# Reading the interface between a minibinder and a DUF6455 protein

The binder covers a mostly helical surface on its target, a DUF6455 domain-containing protein from Rhodobacterales. One target helix, near the start of the chain, presents a hydrophobic patch bordered by arginine and glutamine. Another adds nonpolar side chains among polar and charged ones. All structures and outcomes here are computed rather than measured, so experiments might show different effects on binding.

Target sequence: MPRLGQIMTHFRLVQQMGKTTGTDVVAAHRKGYLSQQDWADMIEFCRGCSWAKECPNWLSRHHAASNAPEACINQQRFAALKALQEQEMR

Starting design, an 89-residue minibinder: NLIKKFELSKEEIENMSYKEMEKWSDDKYDEMLKVPSAELRSKILVTIIKNIETFFSQNPLLLFAPPSILENNPEAVAALQAASKALLQ

Backbone model:
């Protein structure tokens, strides 16, 4: 039975995508912008992402980007967190 | 209580390699899927993720390590884990 996405792999991918797109998801969790459940959900969504095999390749080619790619299942969550983070910086 | 079976102490996590933690988390997720209560599964998932967070807080240099190193070079992984602990001193 094929196993879709190891938890630790996707834990890392979510954090890497956040860093590349200017979102610090650990800080967002610590500051209360993400509940513990929301954080767990992001990882679980990433494990089921149909683009997951290409995500590391994309990350290796992009050291910084304004937004997560459309193919990333967490794209909208990253955009929302970035908006909150930028609002906090004003 | 069922959730306690999924908890690891900070000390237990300190003594785990990357590969051991990877196997533990995947095995525990598979155990979680057999739990019939959706509410309990959600709490268990949160617990598994918290243990992984603790592992990477103790091993920060592994968080951004290249996949090729993690998959193919156990000596380099062990070195990064050791370097993480030295960095945190």

The binder's helix 3 lies against target residues Gln6, Ile7 and Met8 and reaches Glu44 and Arg47. Its helix 4 spans both target helices, and the following loop runs past target Arg12 into helix 5. Every edit is in the binder, and each variant is made from, and compared with, the best design so far.

## Around target Arg12 and Met8

Gain, loss or no change from L62D with L70Q?

Result: A predicted loss. The backbone of binder Leu62, in the loop, hydrogen-bonds to target Arg12, while Leu70 in helix 5 rests against the same arginine. The new Asp62 hardly reaches it, and Gln70 has no stable target contact. An acid placed near an arginine does not necessarily pair with it. The starting design stays.

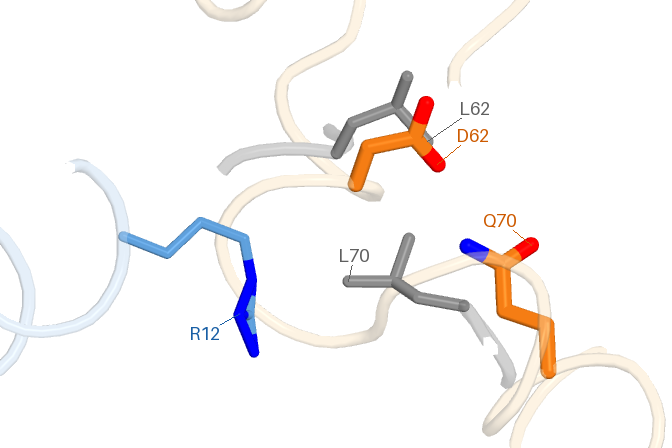
L62D and L70Q beside target Arg12, with old side chains in gray, new ones in orange and the target's residues in blue. The close-ups each come from a single predicted structure, whose polar contacts are dashed; the description keeps to bonds found in a majority of the models.

How would you describe the impact of E22A with P67D on binding?

Result: Positive, according to the prediction. In helix 3, binder Glu22 lies against target Gln6, whereas Ala22 meets the nonpolar target Met8. In helix 5, binder Pro67 only grazes the target, but Asp67 forms a salt bridge with target Arg12. Either change could account for the gain, and both are carried forward.

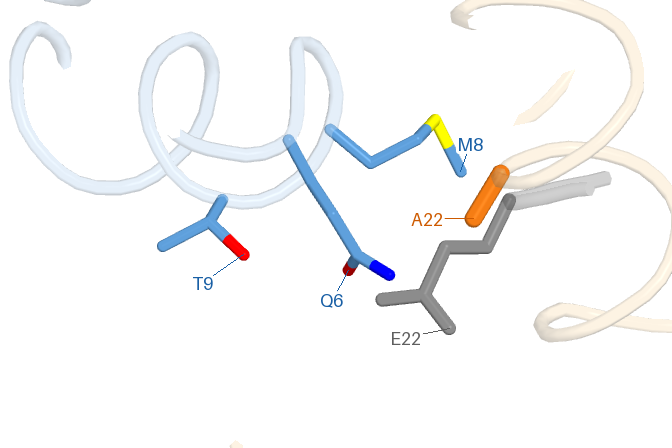
E22A with target Gln6, Met8 and Thr9.

Does I52Q with F64T favour or disfavour binding to the target?

Result: The pair is predicted to disfavour binding and is dropped. Binder Ile52, in helix 4, sits on target Ile7, Met8 and Phe11. Glutamine keeps those contacts, but its amide probably suits such oily surroundings poorly. In the loop, binder Phe64 covers target Gln15, Gln16 and Lys19, a surface that the smaller threonine largely leaves.

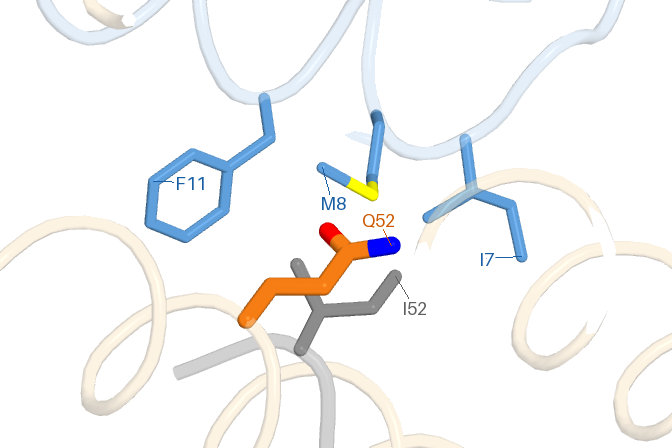
I52Q with target Ile7, Met8 and Phe11.

Gain, loss or no change from A22V?

Result: A predicted gain. Like alanine, binder Val22 touches target Met8, and its extra methyl groups probably fill the space more snugly. Elsewhere, hydrogen bonds form from binder Asp26 to target Gln6 and from binder Tyr29 to target Arg47, while others, including binder Glu53 to target Trp39, are lost. As the only edit, A22V earns the credit and joins Asp67 in the best design so far.

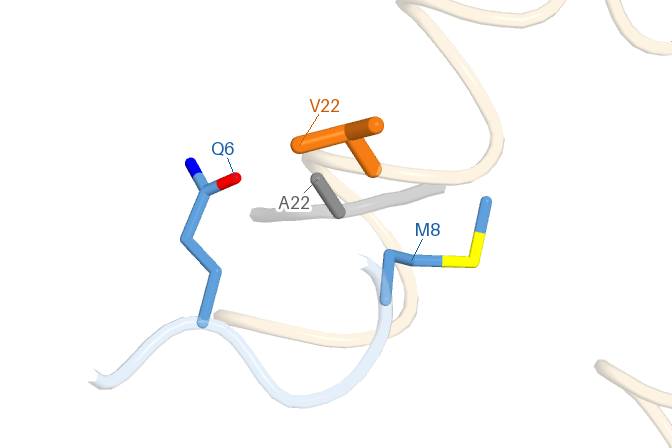
A22V with target Gln6 and Met8.

## Helix 4 and its flanks

How would you describe the impact of I49M with L70F?

Result: Most likely negative, as modelled. Binder Ile49 nestles among target Ile7, Phe11, Trp39, Ala40 and Ile43. Methionine loses touch with the aromatic residues, suggesting that a long, flexible chain fits less well than a compact, branched one. Binder Phe70 leans on target Arg12 as leucine does, though it may share the blame. Neither edit is kept.

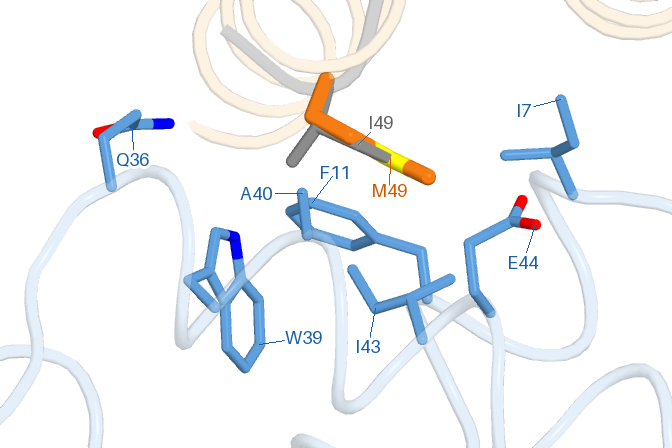
I49M with target Ile7, Phe11, Trp39, Ala40 and Ile43 among the residues drawn.

Does V46D with L70V favour or disfavour binding?

Result: It is expected to disfavour binding, so the best design so far stands. Binder Val46 lies against target Gln36 and Gln37, and aspartate retains only Gln36. Aspartate is also a poor helix former and costly to shield from water, which may matter here. Binder Val70, though shorter than leucine, still reaches target Arg12.

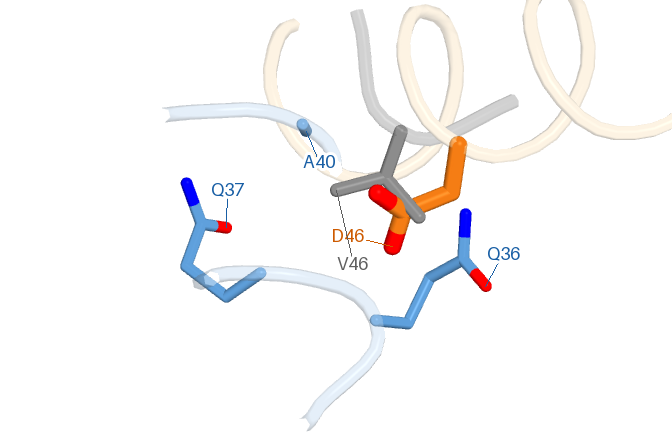
V46D with target Gln36, Gln37 and Ala40.

Gain, loss or no change from S42H with F64Q?

Result: A computed loss, and the pair is set aside. Binder Ser42, in helix 4, hydrogen-bonds to target Gln37; histidine rests on that residue and bonds to target Asp41 instead. Binder Gln64 only brushes the surface that phenylalanine covers. As with F64T, losing the ring is a plausible cost, although neither variant tests it alone.

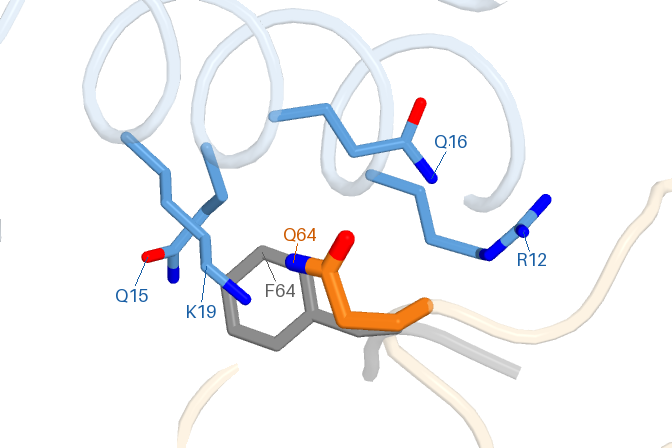
F64Q with target Arg12, Gln15, Gln16 and Lys19.

How would you describe the impact of Y29W with A65Q?

Result: Strongly negative in the prediction. Binder Tyr29, in helix 3, hydrogen-bonds to target Glu44 and Arg47. Tryptophan still touches them but bonds to neither, perhaps because its bulkier ring lacks a suitably placed polar group. Binder residue 65 bonds to target Arg12 through its backbone, which glutamine preserves. The contacts therefore point toward position 29, without proving it. Both edits are dropped.

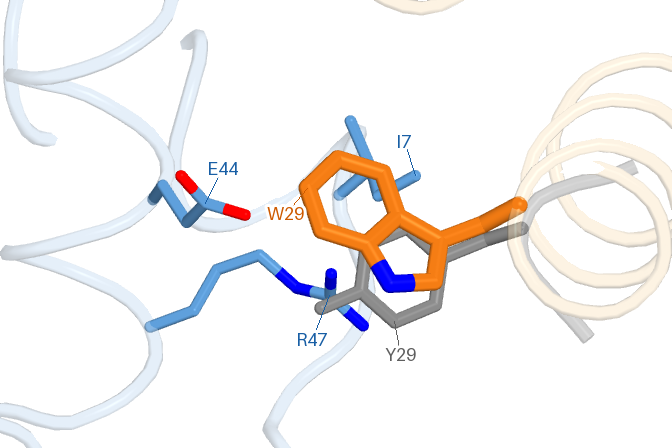
Y29W with target Ile7, Glu44 and Arg47.

Does K50T with E71Q favour or disfavour binding?

Result: It disfavours predicted binding and is not kept. Binder Lys50 lies along target Gln36, and threonine hydrogen-bonds to it instead. Binder Glu71, in helix 5, has a marginal contact with target Arg3 that glutamine does not maintain. A weaker charge attraction may contribute, but these small shifts do not clearly explain the outcome.

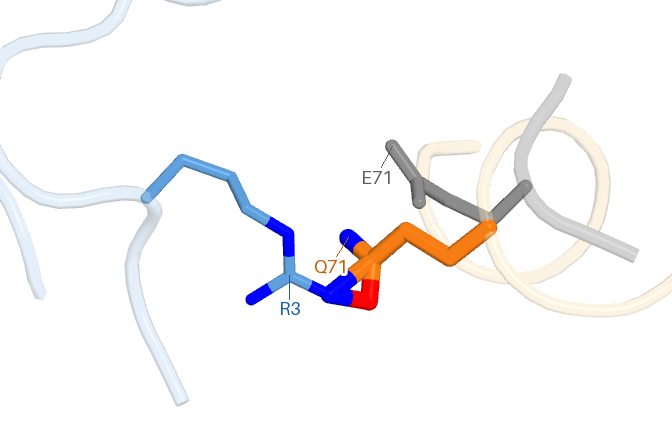
E71Q with target Arg3.

## Along the target's first helix

Gain, loss or no change from D26L with L63F?

Result: A large predicted loss, and neither edit is retained. The variant cannot be placed reliably on the target, so its new contacts are unknown. Beforehand, binder Asp26 hydrogen-bonds to target Gln6, which a leucine side chain cannot do. Binder Leu63 fits against target Phe11, Arg12 and Gln15, where a rigid ring might be awkward.

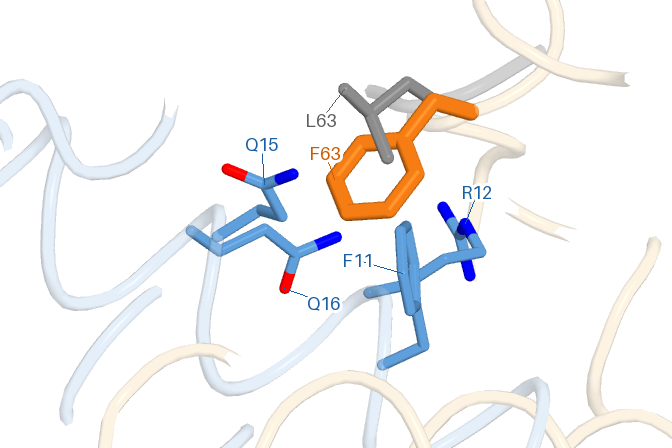
L63F, laid onto the earlier design's pose, with target Phe11, Arg12, Gln15 and Gln16.

How would you describe the impact of V22G with L63H?

Result: Negative, as computed. Without a side chain, binder Gly22 scarcely meets target Met8, and glycine also tends to loosen helices. Binder His63 keeps the backbone bond to target Arg12 and adds a hydrogen bond to target Gln15, but leaves target Phe11. Both edits give up nonpolar contact, a likely cost, and the binder keeps Val22 and Leu63.

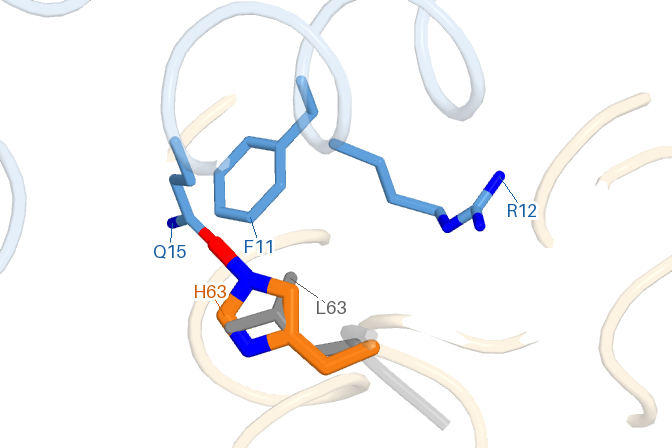
L63H with target Phe11, Arg12 and Gln15.

Does K50E with F55Y favour or disfavour binding?

Result: The pair is modelled to disfavour binding and is discarded. Both helix 4 positions keep their partners: binder Glu50 touches target Gln36, and binder Tyr55 touches target Met8. These contacts leave the outcome unexplained, though a hydroxyl may sit poorly beside methionine. Farther off, binder Tyr29 loses its contact with target Ile7 and its bond to target Arg47.

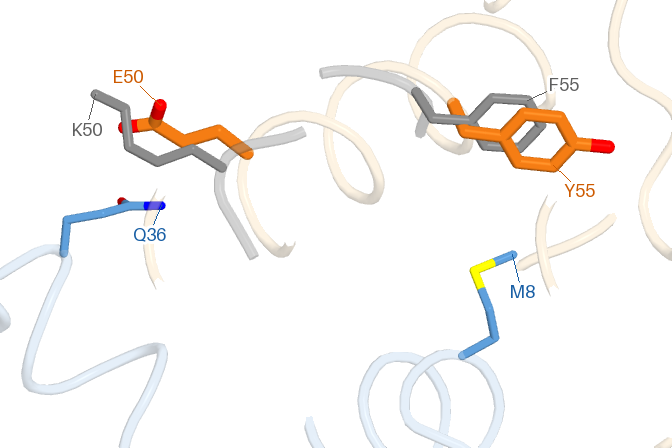
F55Y and K50E with target Met8 and Gln36.

Gain, loss or no change from S25M with F55M?

Result: A large computed loss, so the best design so far is unchanged. Binder Ser25, in helix 3, skims target Ile7 and Met8, and methionine there finds no lasting partner. Binder Met55 touches target Met8 as phenylalanine does. However, binder Met21 comes away from target Met8, and binder Asp26 from target Gln6. Added bulk at 25 or the missing ring at 55 may unsettle helix 3.

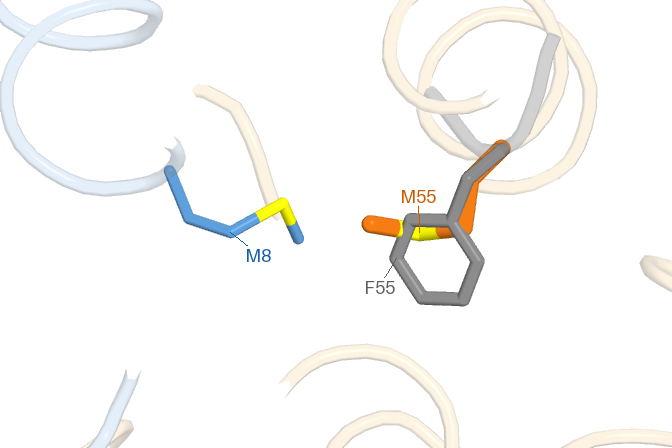
F55M with target Met8.

How would you describe the impact of K50E with D67A?

Result: Negative, by the prediction. Binder Asp67 touches target Pro2 and forms a salt bridge with target Arg12, and alanine does neither. Binder Glu50 hydrogen-bonds to target Gln36, where lysine simply rests against it. The outcome fits a useful salt bridge, although K50E could also contribute. Neither edit is carried forward.

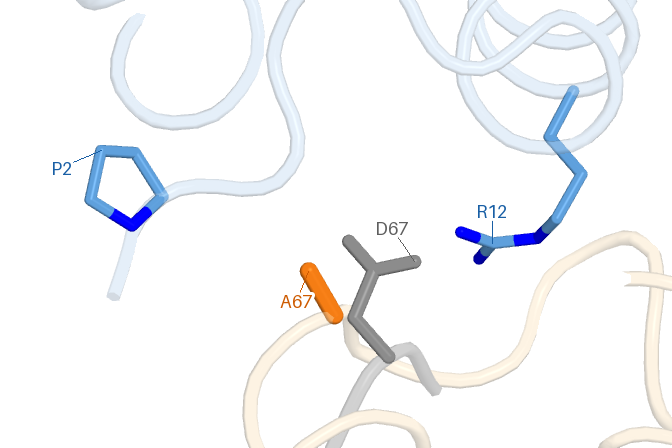
D67A with target Pro2 and Arg12.

## The target helix from Gln36 to Arg47

Does Y29H with I49V favour or disfavour binding?

Result: It is predicted to favour binding, and both edits are kept. Binder His29 gives up tyrosine's contact with target Ile7 but preserves the hydrogen bonds to target Glu44 and Arg47, as suits a ring that can both donate and accept. Binder Val49 stays on target Phe11, Ala40 and Ile43 while leaving Ile7 and Trp39. Binder Glu53 also gains a bond to target Gln36. The smaller side chains may let the helices settle more comfortably, but their contributions cannot be separated.

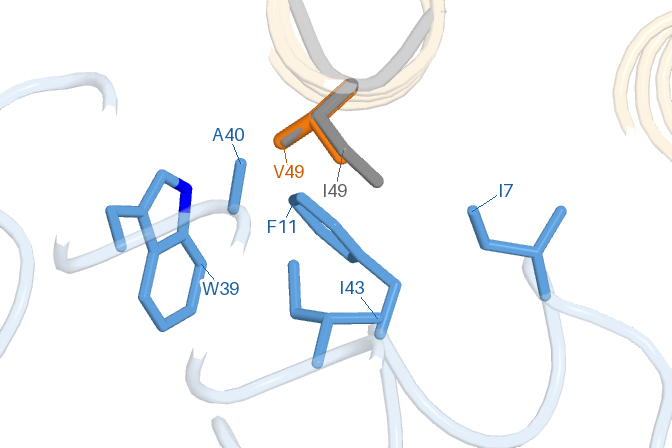
I49V with target Ile7, Phe11, Trp39, Ala40 and Ile43.

Gain, loss or no change from K50Y?

Result: Essentially no predicted change, and lysine stays. Binder Tyr50 makes only glancing contact with target Gln36, and binder Glu53 loses its bond to that residue. This suggests that neither the lysine's contact nor that bond contributes much.

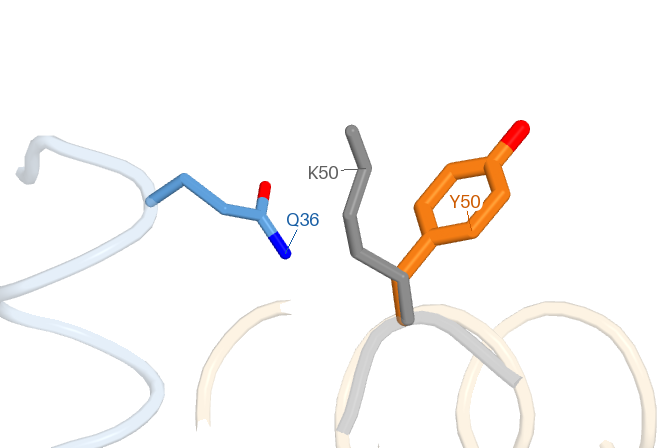
K50Y with target Gln36.

## The whole interface

The best design overall carries E22V, Y29H, I49V and P67D relative to the start. It ranks far above the starting design in predicted binding, and its interface is modelled with confidence.

Final sequence: NLIKKFELSKEEIENMSYKEMVKWSDDKHDEMLKVPSAELRSKILVTIVKNIETFFSQNPLLLFAPDSILENNPEAVAALQAASKALLQ

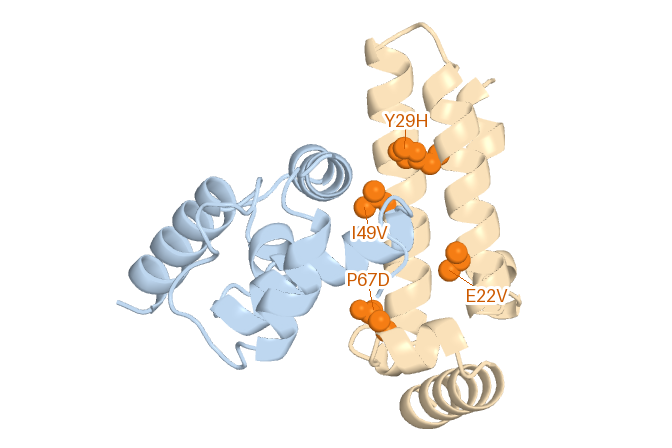
The whole final complex, with the target in pale blue, the binder in pale orange and side chains that differ from the start as orange spheres.

The predictions favour a nonpolar core over target Ile7, Met8, Phe11, Ala40 and Ile43. The binder supplies it with compact, branched side chains at 22, 49 and 52 and phenylalanines at 55 and 56, extended by Leu63 and Phe64 in the loop. Valine at 22 has the most direct support, since most other edits come in pairs.

Around that core, they favour well-placed polar groups: binder Asp26 for target Gln6, a small hydrogen-bonding ring at 29 for target Glu44 and Arg47, and an acid at 67 for target Arg12, which the binder's loop backbone and Leu70 also hold. Binder position 50 tolerates tyrosine without benefit.

The predictions argue against polar replacements at binder positions 46, 52, 62, 63, 64 and 70, glycine at 22, and replacing Phe55. The largest predicted losses come in variants that include a bulkier, more hydrophobic side chain at 25, 26 or 29 on the binder's helix 3.